# Nanobody mutations against a DUF1048 domain-containing protein

The target is a DUF1048 domain-containing protein from Actinomycetes.

Target sequence: MRNPIEYIVGDLEAKKQWREYKTRVKALPSAYRTAYKGLERYATIFGPVDHSDSMMNMFGDLVDLMERAAVDGHPVRDVVGEDPTDFMESFIDAYRGNGKSFVEKERFKLADSLDRAVAEQESRSAGEGGRQ

Starting nanobody, numbered sequentially like the target: QVQLQESGGGLVQAGGSLRLSCAASERTLDIYTVGWFRQAPGREREFLAQINSFLGVIYYAESVKDRTTISRDNAKNTVYLEMNNLNADDTGIYFCAAGLQIGKVGAEYYRYWGQGTQVTVSS

Here is the predicted structure of the unmutated complex.
């Protein structure tokens, strides 16, 4: 049986996202890719399986984290730590609807969107008022 | 190579507030857990707060959570610590630190450290 994402994916856009995701995972440096397989299996079993969007969002963010840490030259141990189960549970908690990290993530997203709106407003005001 | 610089320390009146900044110069802080610690003379470093904006994880030490806020400005690659209702026990050197591990609060989990900024609370 394939992982829950393959089972849930039924439309062309979701299938494209899945293929792009798998390509990104295969492109990870060897040590990261090896660790990722174990983390992915754990998350498939214990992750937020109630909606395909939550699971795909989680996997997208997980591969983003690994790619960026690898680009910055960090060994995979620096990211995952000595307890990979604890790492994954901390990560998954941000995507569970009743998780403390999920609530804090949504609060952060709200604050970040307001900061961007303020920056746009300030950039527009500076452009409209600028004369040199 | 993450270089961190604290600013905003100095002399503060009891009952007042502080706002510290932690700016990074070589890498974006978005995937890092950024924490604030403090150290009073003769004491071990004490965890105050942490933020990981990639996952939206924020945690505060119980002793200060009712008067402390940690936040991040992505555009400035800067993390802030605000603390209200200061007293003499808040005097010390305040450090920001960055590490990749999520959900860990001990100082041993932070790989990069700023040099610290002195905060002195007077009556």

All structures and outcomes here are computed predictions, and none has been tested experimentally.

## 1. I31Y and I51L

Binder Ile31 in CDR1 rests on target Leu65, Arg68 and Ala69, while Ile51 in CDR2 grazes target Phe108. What outcome is expected from I31Y with I51L, relative to the starting design, which is the initial reference?

Result: Binding is likely comparable, so the reference stays. Tyr31 keeps the same neighbours and hydrogen-bonds to target Asp72, and Leu51 settles against Phe108. Binder Tyr32 loses its own bond to Asp72, which may offset the gains.

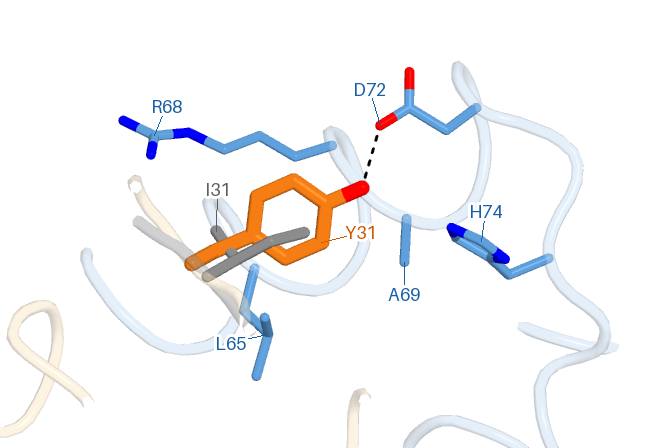
I31Y beside target Leu65, Arg68, Ala69, Asp72 and His74, with the old side chain gray, the new one orange and target residues blue. Each close-up shows one of several predicted models, with close polar atoms joined by dashes; some don't hold up in repeat predictions, and the text doesn't count them.

## 2. G103K

Binder Gly103 in CDR3 has no steady target contact. What would you expect from G103K?

Result: Expect much weaker binding, and the mutation is dropped. Lys103 forms a salt bridge with target Asp86 and a hydrogen bond to Ser90, but the pose shifts and binder Arg27 loses its salt bridge with target Asp72. The new contacts may come at the expense of the overall fit.

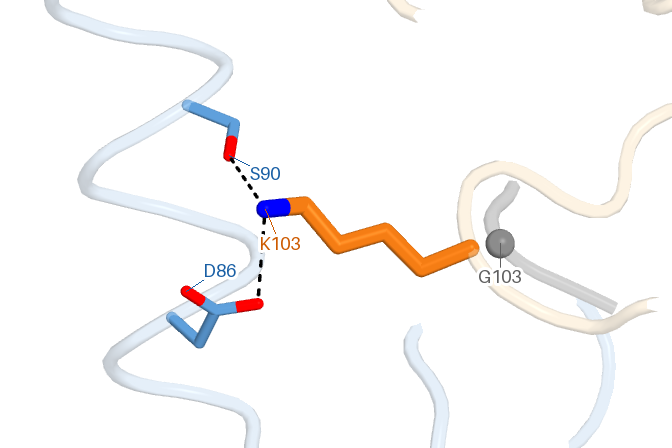
G103K near target Asp86 and Ser90, with the old binder laid onto the new pose.

## 3. S53G and I102V

Binder Ser53 in CDR2 makes no lasting contact, and Ile102 in CDR3 brushes target Phe87, Ser90 and Phe91. How does S53G with I102V stack up against the reference?

Result: It is predicted to fall behind and is discarded. Gly53 makes no steady contact either, while Val102 lies against Phe87 and Ser90 but not Phe91. The pose moves, and binder Tyr32 loses its hydrogen bond to target Asp72. The binder may be shifting to accommodate the shorter side chain.

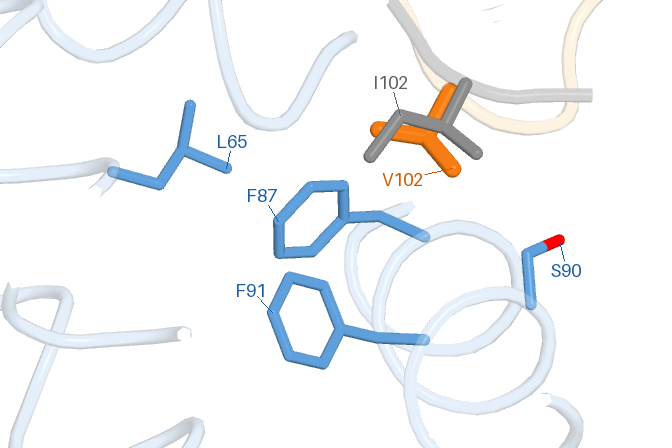
I102V beside target Leu65, Phe87, Ser90 and Phe91.

## 4. I102V

Binder Ile102 again starts in light contact with target Phe87, Ser90 and Phe91. Does I102V alone help or harm?

Result: It harms predicted binding greatly, leaving no reliable pose, and is rejected. Valine is just one carbon smaller, so isoleucine's reach toward this aromatic patch seems to matter. The contacts do not explain why the loss is milder alongside S53G.

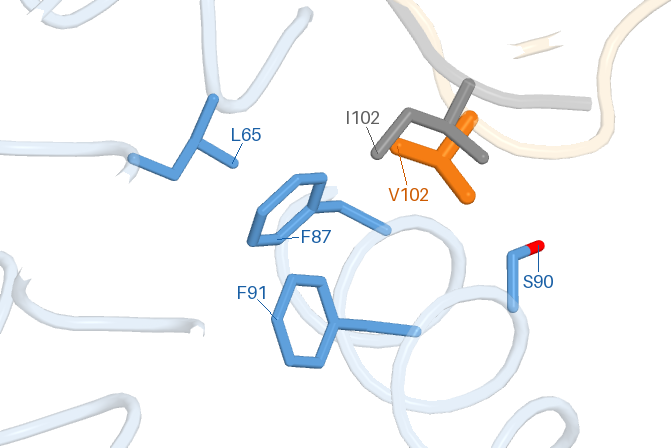
I102V with target Leu65, Phe87, Ser90 and Phe91.

## 5. Y112F

Binder Tyr112 in CDR3 leans on target His74. What is the impact of Y112F?

Result: Predicted binding strength is essentially unaffected, and the reference stays. Phe112 leans on His74 too, suggesting that the ring supplies this contact and the hydroxyl adds little.

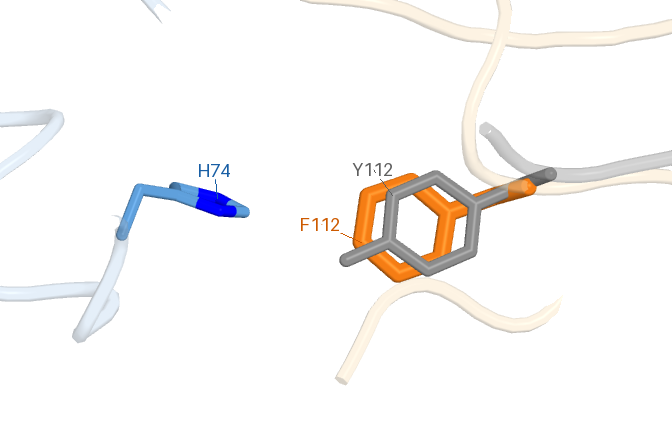
Y112F next to target His74.

## 6. T28V and F54S

Binder Thr28 in CDR1 skims target Arg68, and Phe54 in CDR2 covers target Asp61, Asp64 and Leu65. What outcome is expected from T28V with F54S?

Result: Binding is likely severely impaired, and both are dropped. No dependable pose emerges. Losing a large ring from the helical surface is the more obvious suspect, though the pair cannot be separated.

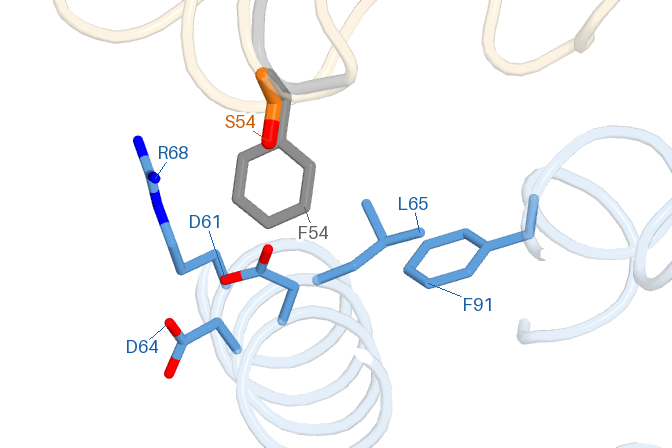
F54S near target Asp61, Asp64, Leu65, Arg68 and Phe91, with the variant laid onto the earlier pose.

## 7. S53N

Binder Ser53 has no steady partner on the target. What would you expect from S53N?

Result: Expect stronger binding, and this variant becomes the reference. Asn53 has no steady partner either, but binder Ile102 now sits firmly against target Ser90. Target Asp72 loses its salt bridge with binder Arg27 and its hydrogen bond with Tyr32. The benefit may be indirect, perhaps through loop shape, as the contacts do not clearly account for it.

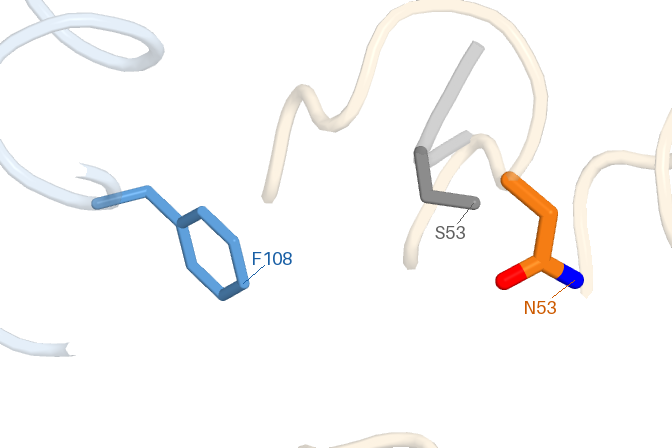
S53N with target Phe108.

## 8. G103K and R111K

In the reference carrying Asn53, binder Gly103 grazes target Ser90, and Arg111 in CDR3 forms a salt bridge with target Asp78. How does G103K with R111K stack up?

Result: It is predicted to come out ahead, and both mutations are carried forward. Lys103 lies along Ser90 and pairs with target Asp93, Lys111 preserves the Asp78 bridge, and binder Tyr32 regains its bond to target Asp72. In round 2, Lys103 pairs with Asp86 instead, so its value may depend on context. Neither mutation can take sole credit.

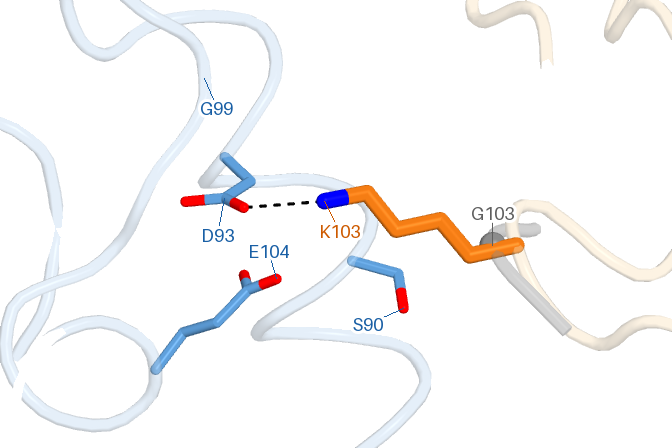
G103K near target Ser90, Asp93, Gly99 and Glu104.

## 9. R27V and I31F

Binder Arg27 in CDR1 lies against target Asp72 and hydrogen-bonds to its backbone, while Ile31 rests on target Leu65, Arg68 and Ala69. Does R27V with I31F help or harm?

Result: The pair harms predicted binding badly and is discarded. Val27 scarcely reaches Asp72, and Phe31 trades Ala69 for target Asp64, although binder Thr28 gains a backbone hydrogen bond to Arg68. Since round 1 tolerates a ring at position 31, losing arginine's long polar reach is the likelier cause.

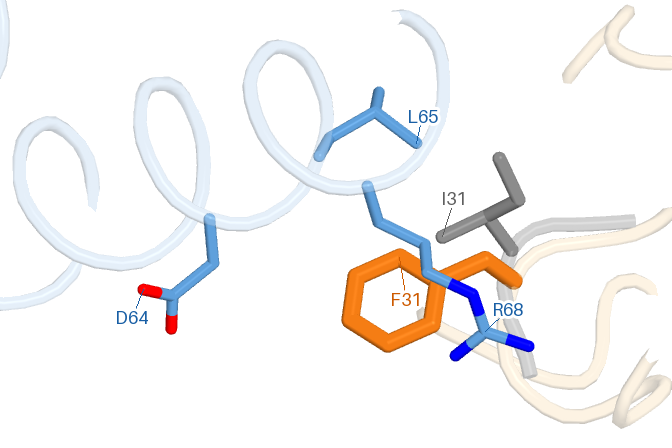
I31F beside target Asp64, Leu65 and Arg68, with the old binder laid onto the new pose.

## 10. F54R and L100K

Binder Phe54 covers target Asp61, Asp64, Leu65 and Phe91, and Leu100 in CDR3 nestles against target His74, Asp78 and Val79. What is the impact of F54R with L100K?

Result: Predicted binding strength decreases sharply, with no credible pose, so neither is kept. Nearby aspartates might seem to invite positive charges, but both sites also hold nonpolar groups, and burying a charge against those is probably costly.

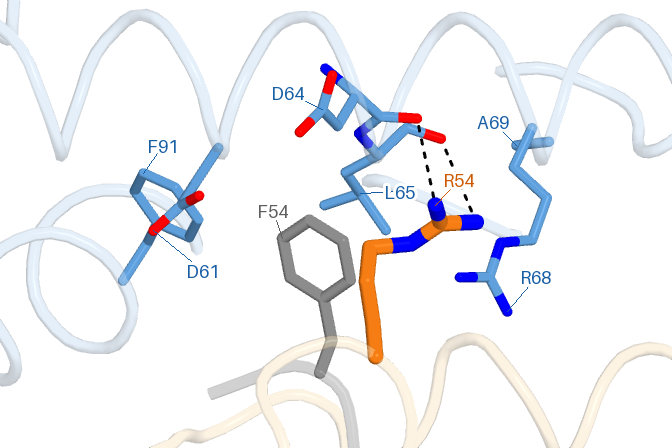
F54R among target Asp61, Asp64, Leu65, Arg68, Ala69 and Phe91.

## 11. D30R and Y32F

In CDR1, binder Asp30 forms a salt bridge with target Arg68, while Tyr32 rests on target His74 and hydrogen-bonds to it and Asp72. What outcome is expected from D30R with Y32F?

Result: Binding is likely greatly impaired, and the reference stays. The complex has no trustworthy pose. Arg30 would face a like charge, and Phe32 lacks the hydrogen-bonding hydroxyl, so either could be responsible.

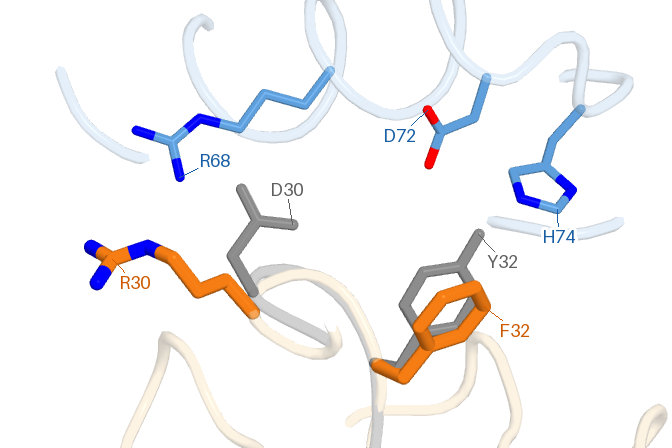
Y32F and D30R near target Arg68, Asp72 and His74, with the variant laid onto the earlier pose.

## 12. Y32F and L55F

Binder Tyr32 engages target Asp72 and His74, and Leu55 in CDR2 fits against target Phe91, Ala94 and Tyr95. What would you expect from Y32F with L55F?

Result: Expect far weaker binding, with no reliable pose, and both are dropped. Two poor variants share Y32F, which casts suspicion on losing the hydroxyl without isolating it. Phe55 may also be too bulky for its site.

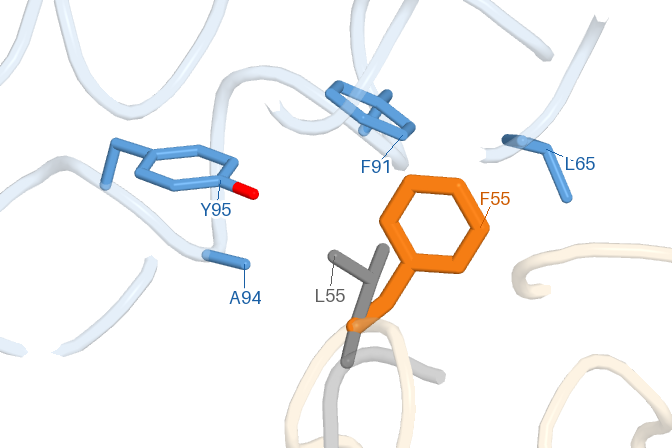
L55F near target Leu65, Phe91, Ala94 and Tyr95, with the variant laid onto the earlier pose.

## 13. V57T and G99T

Neither binder Val57 in CDR2 nor Gly99 in CDR3 touches the target consistently. How does V57T with G99T stack up?

Result: It is predicted to move ahead and becomes the reference. Thr57 meets target Ala94, and binder Gln101 gains contact with target Gly81. Thr99 makes no steady contact but might stiffen CDR3. The gain, which cannot be assigned to either mutation, comes despite binder Tyr32 losing its Asp72 bond and His74 packing, and Lys103 leaving target Ser90.

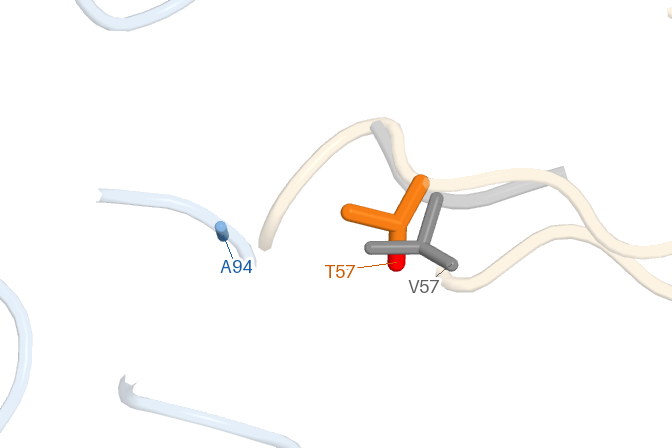
V57T beside target Ala94.

## 14. Y32Q and T57L

Binder Tyr32 now hydrogen-bonds only to target His74, and Thr57 touches target Ala94. Does Y32Q with T57L help or harm?

Result: The pair harms predicted binding considerably and is rejected. Gln32 hardly reaches His74, and Leu57 contacts target Ser101 instead of Ala94. Binder Phe54 and Leu55 lose target Phe91 and Ala94, respectively, suggesting that CDR2 is less well seated.

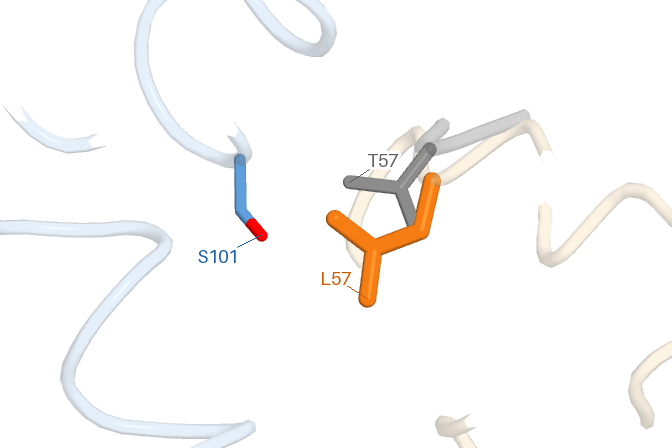
T57L beside target Ser101, with the old binder laid onto the new pose.

## 15. F54Y and L100H

Binder Phe54 spans target Asp61, Asp64, Leu65, Arg68 and Phe91, while Leu100 contacts target His74, Asp78 and Val79. What is the impact of F54Y with L100H?

Result: Predicted binding strength decreases steeply, so the reference stays. Tyr54 hydrogen-bonds to Asp64 and the Asp61 backbone but gives up Arg68 and Phe91, and His100 loses Asp78. The pose shifts, parting binder Thr57 from target Ala94 and binder Gln101 from target Gly81. The new hydrogen bonds apparently cannot repay the lost packing.

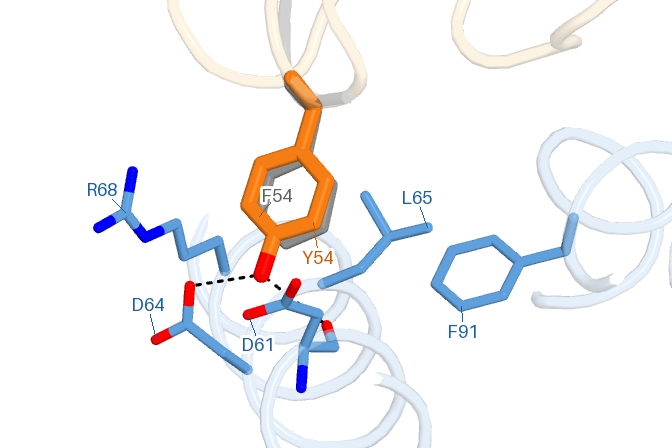
F54Y among target Asp61, Asp64, Leu65, Arg68 and Phe91.

## 16. R27L and L100Y

Binder Arg27 hydrogen-bonds to target His74 and the Asp72 backbone, and Leu100 sits against target His74, Asp78 and Val79. What outcome is expected from R27L with L100Y?

Result: Binding is likely heavily impaired, and neither is kept. Leu27 has no steady contact, Tyr100 loses Val79, and binder Lys111 no longer pairs with Asp78. Leucine cannot replace arginine's side-chain hydrogen bonds, and the larger Tyr100 may disturb the neighbouring salt bridge.

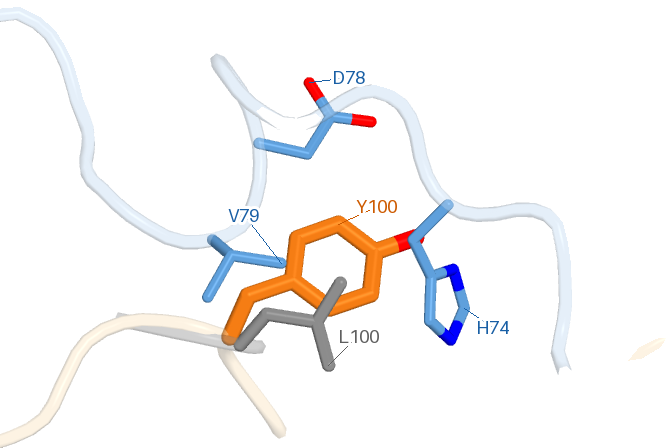
L100Y beside target His74, Asp78 and Val79.

## 17. F54N

Binder Phe54 lies across target Asp61, Asp64, Leu65, Arg68 and Phe91. What would you expect from F54N alone?

Result: Expect much weaker binding, and the mutation is dropped. Asn54 only brushes Asp61, Leu65 and Phe91, and binder Gln101 loses target Gly81. Binder Thr28 gains a hydrogen bond to Arg68 and Tyr112 meets target His74, evidently without compensating. This single change suggests that the broad nonpolar ring is important, consistent with rounds 6, 10 and 15.

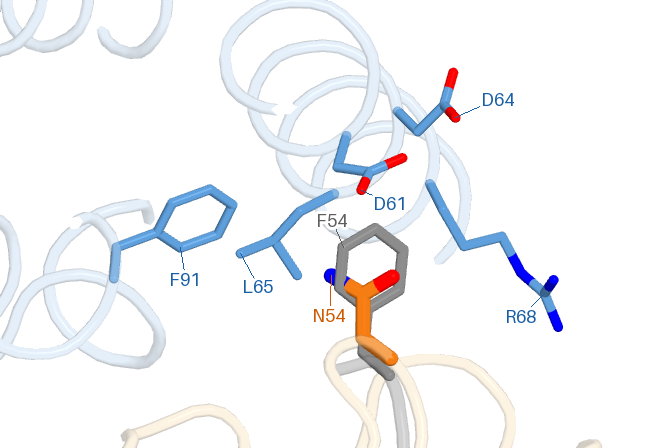
F54N among target Asp61, Asp64, Leu65, Arg68 and Phe91.

## The best design

The best design comes from round 13 and carries S53N, V57T, G99T, G103K and R111K. It is predicted to bind far better than the starting nanobody, with a confidently modelled interface.

Final sequence: QVQLQESGGGLVQAGGSLRLSCAASERTLDIYTVGWFRQAPGREREFLAQINNFLGTIYYAESVKDRTTISRDNAKNTVYLEMNNLNADDTGIYFCAATLQIKKVGAEYYKYWGQGTQVTVSS

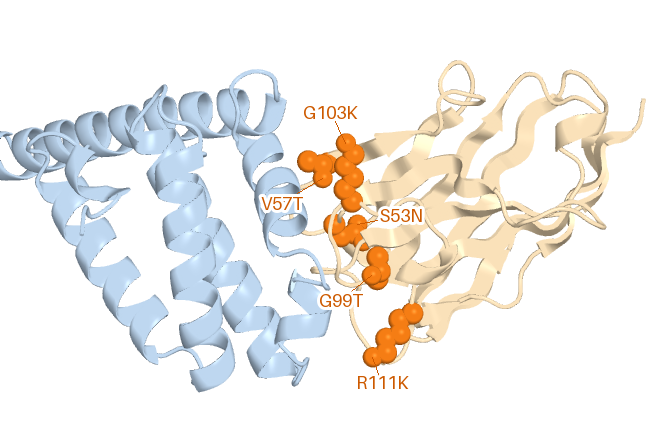
The final complex, with the target pale blue, the binder pale orange and side chains that differ from the start as orange spheres.

## What this target wants from a binder

The predictions favor a nonpolar core laid against the target's helices. Binder Phe54 covers the patch around target Leu65 and Phe91, and Ile102 reaches Phe87, Ser90 and Phe91. Single mutations support both choices. Binder Ile31 on target Leu65, Arg68 and Ala69, Leu55 on Phe91, Ala94 and Tyr95, and Leu100 on His74, Asp78 and Val79 complete this surface, though they are tested only in pairs.

Around that core, the predictions favor matched polar partners. Binder Arg27 bonds to the target's Asp72 backbone and His74, and Tyr32 also bonds to His74. Binder Asp30 pairs with target Arg68, while Lys104 and Lys111 pair with target Asp86 and Asp78. The gains come from positions with little initial contact or from a conservative swap: Asn53 alone, Lys103 with Lys111, and Thr57 with Thr99.

The predictions argue against smaller or more polar residues at binder position 54 and against valine at 102. With less certainty, they disfavor aliphatic residues at 27, a positive charge at 30, replacing Tyr32, and enlarging or charging the side chain at 100. An added hydrogen bond or salt bridge is not favored when it unsettles the rest of the interface.